Nanobody side chains at a ferredoxin surface

The site on this ferredoxin from Betaproteobacteria posed a mixed chemical problem. Aromatic and aliphatic side chains lay beside charged ones, so a binder had to cover greasy surface without stripping water from charges and leaving them unpartnered. All structures here were generated by a model, and the effects on binding were predictions from evaluating those structures, with nothing measured.

Target sequence: MKTEFDCQQCGACCAYFRVSFYWGEADDAPGGTVPVALTESVTPLRRCMQGTNSKQPRCVALGGQIGQQVACGIYAHRSTTCQELMPGDEKCLKARRHHGLPA

Starting nanobody (VHH): QVKLQESGGGLVQPGGSLRLSCASSVPLYSFTSHGWYRQAPGKQRELVAGIDPKGLTKYADSVKGRFTISRDDAKNTVFLQMNSLTTEDTAVYYCNAVYDRFFGDDEYWGQGTQVTVSS

Backbone model:
Amino acid sequence: MKTEFDCQQCGACCAYFRVSFYWGEADDAPGGTVPVALTESVTPLRRCMQGTNSKQPRCVALGGQIGQQVACGIYAHRSTTCQELMPGDEKCLKARRHHGLPA
Amino acid sequence: QVKLQESGGGLVQPGGSLRLSCASSVPLYSFTSHGWYRQAPGKQRELVAGIDPKGLTKYADSVKGRFTISRDDAKNTVFLQMNSLTTEDTAVYYCNAVYDRFFGDDEYWGQGTQVTVSS
């Protein structure tokens, strides 16, 4: 049986949480990979993905329809915050319930 | 329970030096970044310096060249070396640690240590 959750067929977290990380992970910093043009400042030390610091969050890099087929347009360049995502975590389930998906 | 404890503050003459320490009750690799902030009476808290696990640093313009942030992972401690101090550096200094997670972020602050630069 496959795991019950596949983030590329879900997308709920990318449209629920603020996705923030240390400024050094943006590609205008040494060793950074996240396209800085898709980010905005949160604090002097931290940036977030555009669209995620909002009352109706949706990451600017998220394509497709929530709960069906989604893709991150910068998947190979994601921040460590996104790379550490664990499908099925309680907060992942909370995001799915927010979007009306089975949890 | 995560605790951050600052030490090393005190009274120093202009031109002097101090080294602040921020001891963490957990390994520093539990966090994605560390910072030092300061707040003078009647002013807003401002960034002084930041550092990540790879050693990438950032400094406020007002302290560049005078202050150095560093970390010692074996001692679970972050340091701020402050040289060439002026009266404008008088403030309470707070250490900060952040763990950015997809499902939210955890942010911790110490209680602060007073630095007073006076003749």

Numbering runs sequentially along each chain, with no antibody scheme, and all swaps were in the binder. At the start, its CDR1 and CDR2 met target Y22, and CDR2 also covered target W23. In CDR3, F102 lay in a hydrophobic patch around target F17, V19 and L85, while D100 paired with target R46 and D105 with target R18 and R46.

Round 1 swapped G to V at position 35 and T to I at position 57, and the modelled interface deteriorated. G35 had only grazed target L45, and T57 target Y22 and W23. The variant could not be placed reliably, and those faint contacts did not explain why.

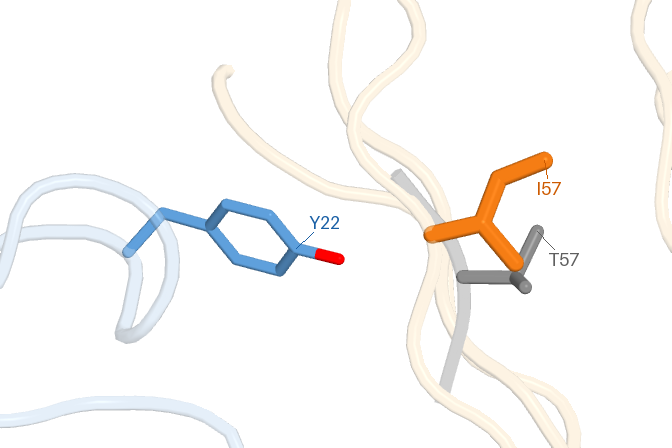
T to I at position 57 near target Y22, with the old side chain gray, the new one orange and the target blue. The close-ups each come from a single predicted structure, whose polar contacts are dashed; only those that persist from model to model count as bonds in the text.

With G to I at position 50 and V to Q at position 98 in round 2, the modelled interface deteriorated sharply. G50 had brushed target Y22 and L45, and V98 had rested against target R46. No dependable pose emerged, so crowding by isoleucine was only a possible cause. The starting sequence remained the working design.

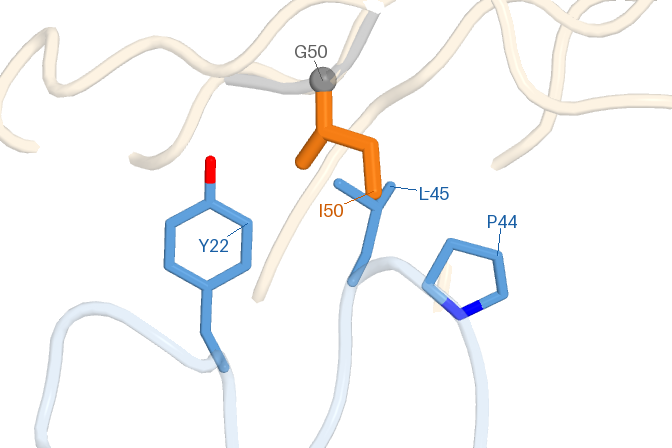
G to I at position 50, overlaid on the earlier pose, with target Y22, P44 and L45.

Round 3 brought Y to H at position 99 and D to I at position 100, and the modelled interface improved. I100 gave up the aspartate's salt bridge to target R46 and hydrogen bond to target S20, but still lay against both and target F21, and reached target Y22. Nonpolar coverage may have outweighed polar bonds that are costly to bury, although H99, with no lasting contact, could have contributed. Both swaps were kept.

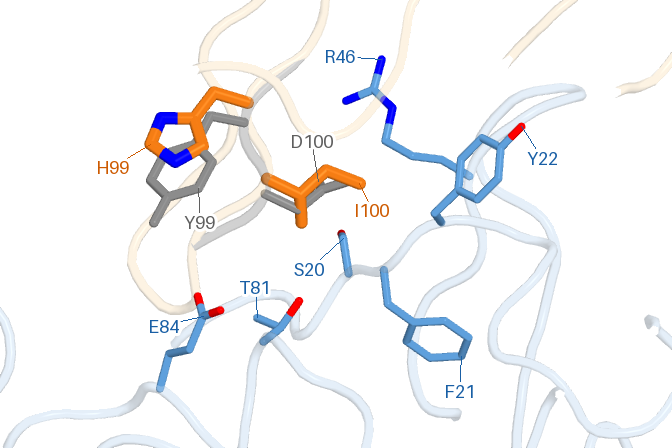
D to I at position 100 and Y to H at position 99, with target S20, F21, Y22 and R46.

Round 4 combined L to I at position 28, P to H at position 53, F to H at position 102 and D to E at position 105, and the modelled interface held level. H102 left the hydrophobic patch for target E84 and K91, while binder F103 picked up target C13 and V19, perhaps compensating. H53 met target Y22, E105 added a hydrogen bond to target S20, and position 28 stayed out of contact. Nothing was kept.

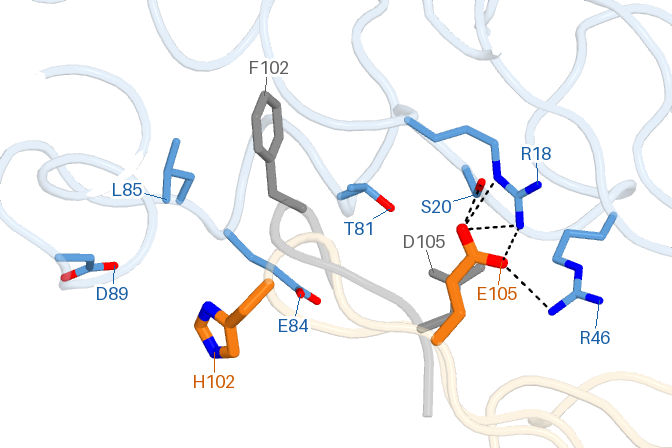
F to H at position 102 and D to E at position 105, with target R18, S20, R46 and E84.

After D to S at position 52 and D to E at position 105 in round 5, the modelled interface was essentially unchanged. S52 still touched target Y22, and E105 preserved both arginine salt bridges. Each seemed to do its predecessor's job, and neither was adopted.

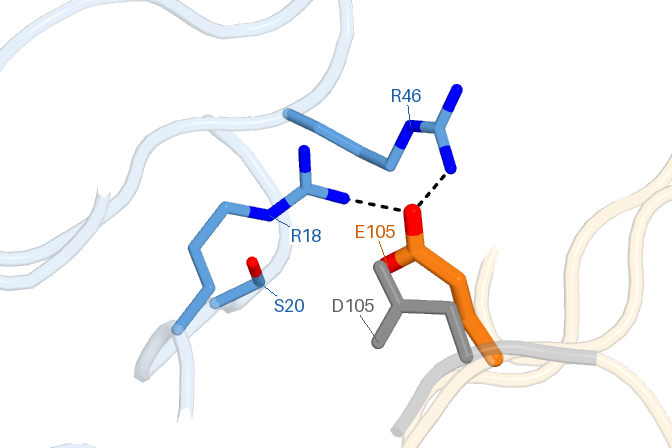
D to E at position 105, with target R18, S20 and R46.

Round 6 swapped T to V at position 57, I to V at position 100, F to L at position 102 and F to Y at position 103. The modelled interface deteriorated. V100 lost target Y22, L102 lost target C13, C14, T81 and C82, and Y103 lost target L85, D89 and C92, while position 57 stayed marginal. Thinner CDR3 packing probably accounted for the result, and the set was dropped.

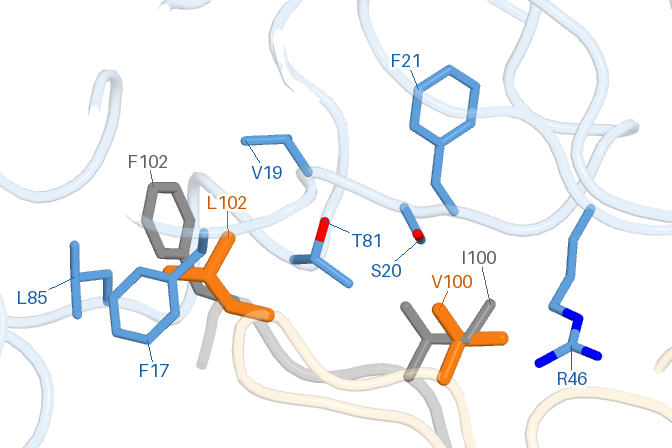
F to L at position 102 and I to V at position 100, with target F17, V19, F21 and L85.

In round 7, I to H at position 100 came with D to W at position 105, and the modelled interface deteriorated greatly. The pair put a polar ring where isoleucine had covered target F21 and Y22, and removed the acid facing target R18 and R46. Either could explain the lack of a credible pose, and neither was kept.

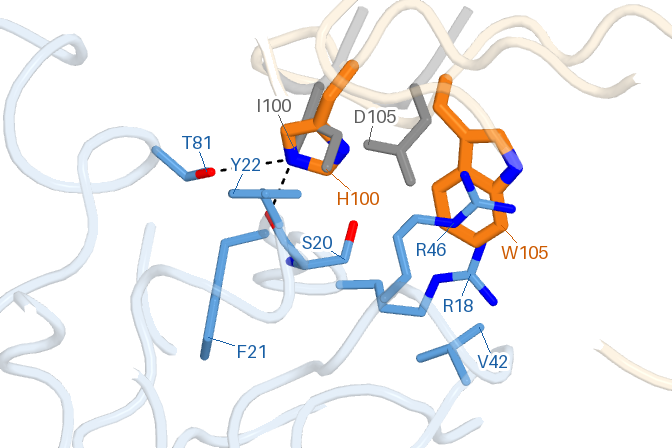
I to H at position 100 and D to W at position 105, with target R18, F21, Y22 and R46.

Round 8 tried K to Q at position 58, I to L at position 100, F to Y at position 102 and D to I at position 105. The modelled interface deteriorated severely, and the variant, which had no trustworthy placement, was discarded. Losing the salt bridges to target R18 and R46 was one plausible cause, but the hydrophobic packing and binder K58's hydrogen bond to the target P44 backbone were also at stake.

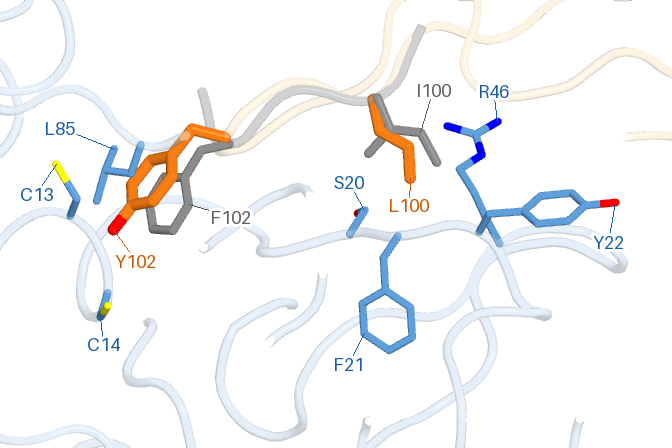
F to Y at position 102 and I to L at position 100, overlaid on the earlier pose, with target C13, F21, R46 and L85.

Round 9 made four swaps, S to T at position 33, D to A at position 52, V to L at position 98 and D to E at position 105, and the modelled interface improved. T33 and A52 stayed against target Y22, the longer L98 reached target L45 as well as R46, and E105 hydrogen-bonded to target S20. Glutamate had already appeared in two neutral rounds, so the benefit may have depended on the other swaps. All four entered the working design.

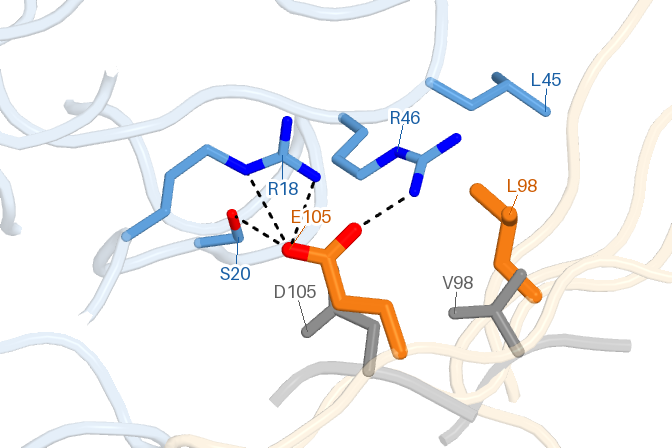
D to E at position 105 and V to L at position 98, with target R18, S20, L45 and R46.

Round 10 swapped G to R at position 50, A to V at position 52, L to Y at position 56 and K to E at position 58. The modelled interface deteriorated steeply. The old CDR2 residues had fitted against target Y22, W23, P30, P44 and L45. Added bulk or loss of the lysine's hydrogen bond may have spoiled that fit, but the pose was too uncertain to tell. None was retained.

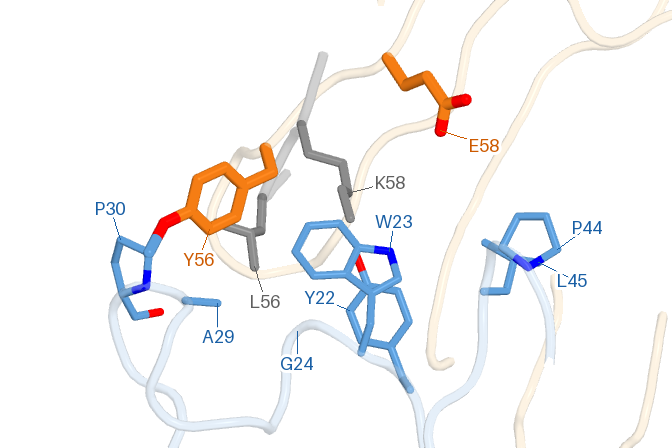
L to Y at position 56 and K to E at position 58, with target W23, P30, P44 and L45.

With I to Y at position 51 and A to L at position 52 in round 11, the modelled interface deteriorated drastically. I51 had skimmed target W23, and A52 had sat against target Y22. No reliable pose was found, suggesting little room for larger residues here, and the working design stood.

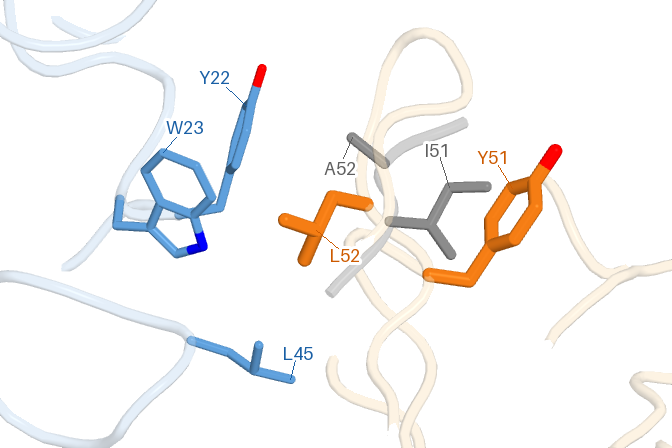
A to L at position 52 and I to Y at position 51, with target Y22, W23 and L45.

Round 12 paired F to H at position 102 with G to D at position 104, and the modelled interface improved. Histidine again vacated the hydrophobic patch, and binder F103 gained target V19 and T81. D104 formed a salt bridge with target K91, where glycine had made no stable contact. The new charge pair plausibly supplied the gain while F103 covered for the lost ring. Both swaps were carried forward.

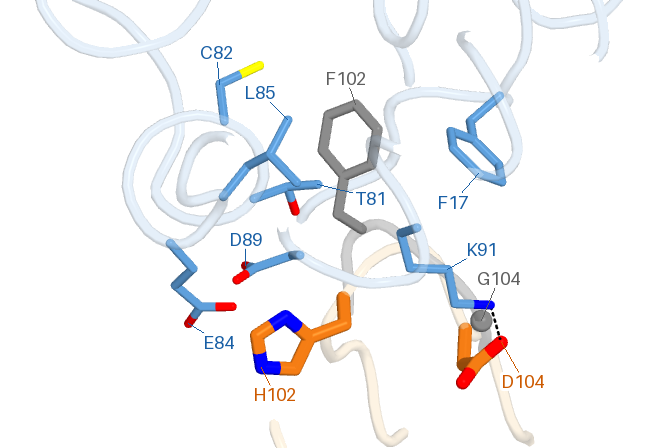
F to H at position 102 and G to D at position 104, with target F17, E84, L85 and K91.

Round 13 tested G to V at position 35 with L to E at position 98, and the modelled interface deteriorated. V35 leaned on target L45, and E98 gained a salt bridge to target R46 and a hydrogen bond to target T43. These added contacts did not explain the outcome, though valine at position 35 had now featured in two setbacks. The pair was dropped.

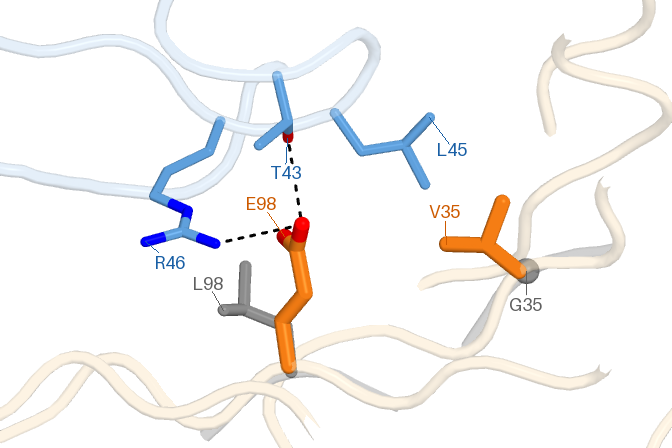
L to E at position 98 and G to V at position 35, with target T43, L45 and R46.

Following T to N at position 32 and D to Y at position 106 in round 14, the modelled interface improved. N32 touched target Y22 as threonine had, and position 106 made no persistent contact either way. The effect may have been indirect, since binder T33 gained a hydrogen bond to target W23, and both T33 and framework Y37 met target L45. Both swaps joined the working design.

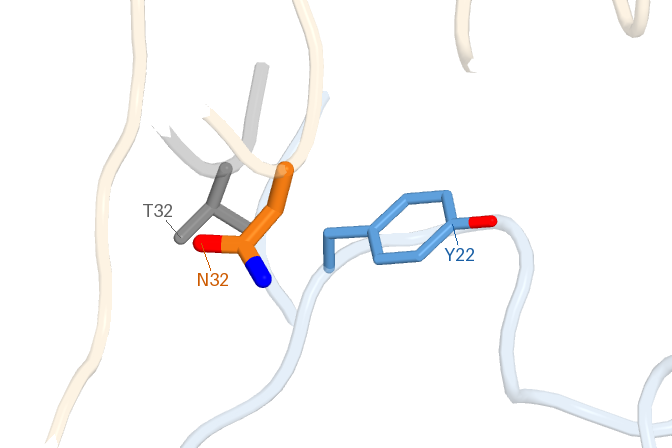
T to N at position 32, with target Y22.

Round 15, L to I at position 56 and K to R at position 58, left the modelled interface much as it was. I56 held target W23 but lost target P30, while R58 kept the hydrogen bond to target P44 and added target L45. Loss and gain may have cancelled, and neither swap was taken up.

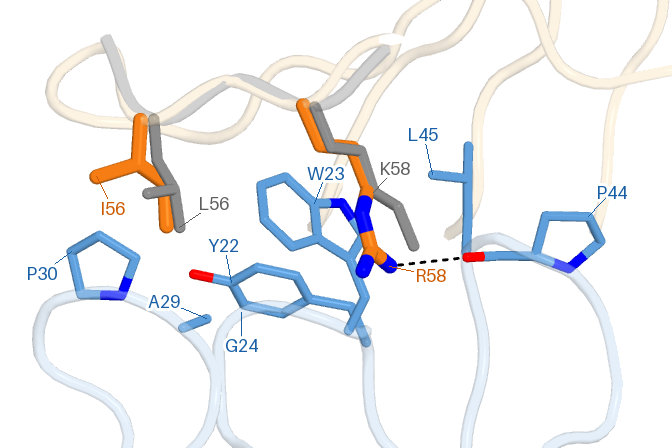
L to I at position 56 and K to R at position 58, with target W23, P30, P44 and L45.

Round 16 introduced A to S at position 52, P to H at position 53, L to D at position 98 and R to E at position 101. The modelled interface held steady. D98 traded packing for a salt bridge with target R46, S52 added target W23, H53 met target Y22, and E101 found no partner. Binder N32 lost its contact and T33 its hydrogen bond, possibly offsetting the gains. The set was not kept.

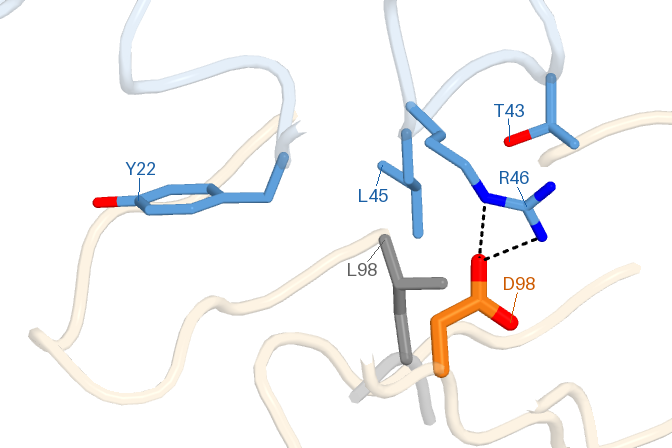
L to D at position 98, with target Y22, T43, L45 and R46.

In round 17 the swaps were L to G at position 98 and F to V at position 103, and the modelled interface deteriorated. Glycine gave up leucine's contacts with target Y22 and R46, and valine no longer reached target C13, V19 or T81. Both probably left too much surface uncovered, and both were discarded.

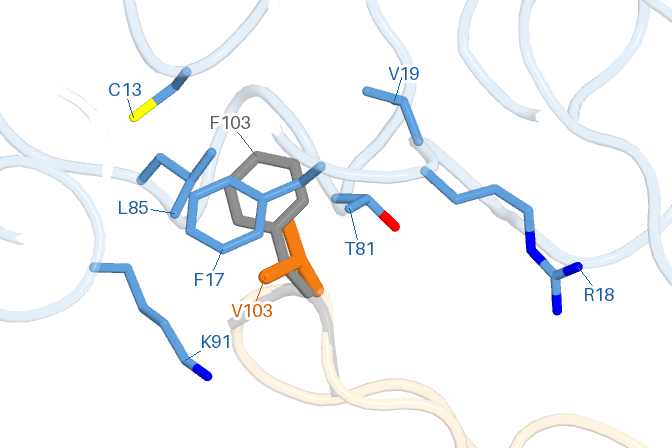
F to V at position 103, with target C13, F17, V19, T81 and L85.

Round 18 swapped T to Y at position 33 and T to L at position 57, with no appreciable change in the modelled interface. Y33 covered target Y22, W23 and L45 as threonine had, minus the hydrogen bond, and L57 only grazed target W23. The ring apparently fitted without adding much, and the working design stayed as it was.

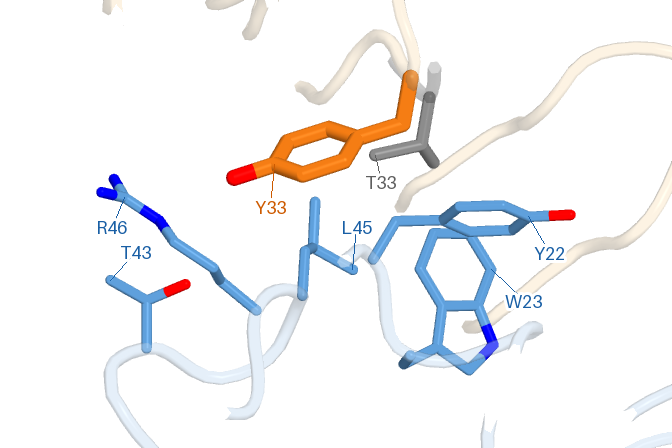
T to Y at position 33, with target Y22, W23 and L45.

Round 19 combined I to Y at position 100, H to Y at position 102, F to T at position 103 and E to R at position 105. The modelled interface deteriorated sharply. R105 placed a positive charge beside target R18 and R46, and T103 retained only target F17. Repulsion and lost packing likely outweighed Y100's hydrogen bond to target R46 and Y102's contacts with target E84 and L85. None was kept.

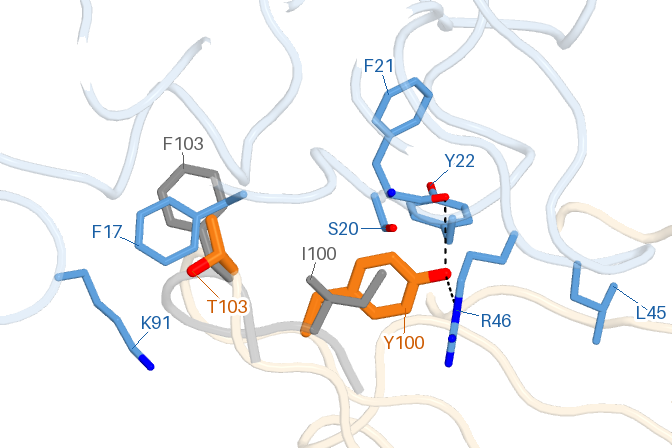
I to Y at position 100 and F to T at position 103, with target F17, F21, Y22 and R46.

The best design overall was the one from round 14, which also carried the swaps of rounds 3, 9 and 12. Its interface was confidently modelled and predicted to be far better than the starting one.

Final sequence: QVKLQESGGGLVQPGGSLRLSCASSVPLYSFNTHGWYRQAPGKQRELVAGIAPKGLTKYADSVKGRFTISRDDAKNTVFLQMNSLTTEDTAVYYCNALHIRHFDEYEYWGQGTQVTVSS

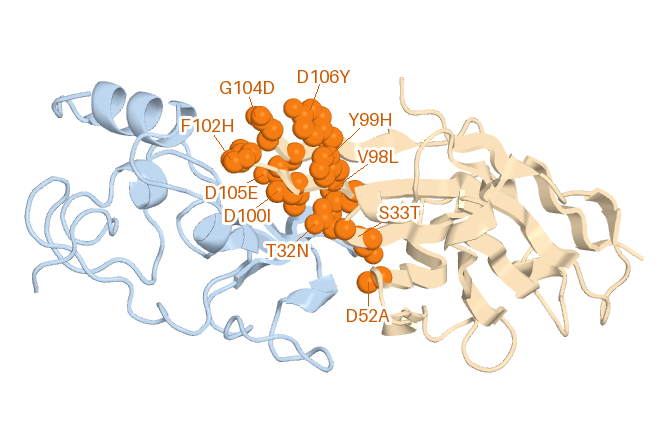
The final complex, with the target pale blue, the binder pale orange and side chains that differ from the start as orange spheres.

For this target, the predictions favored a CDR3 combining nonpolar packing with well-placed acids. That meant isoleucine at position 100 over target S20, F21 and R46, leucine at position 98 beside it, and a phenylalanine in the patch around target F17, V19 and L85, finally supplied by position 103. They favored an acid at position 105 facing target R18 and R46, and another at position 104 facing target K91. Around target Y22, W23 and P44, they favored a small residue at position 52, an aliphatic one at 56 and a long basic hydrogen-bond donor at 58, while position 33 accepted threonine or tyrosine.

Because swaps always came in groups, the cautions were inferences too. The predictions disfavored designs that added bulk at positions 35 or 50 to 52, shrank the side chain filling the hydrophobic patch, or removed or reversed the negative charge at position 105.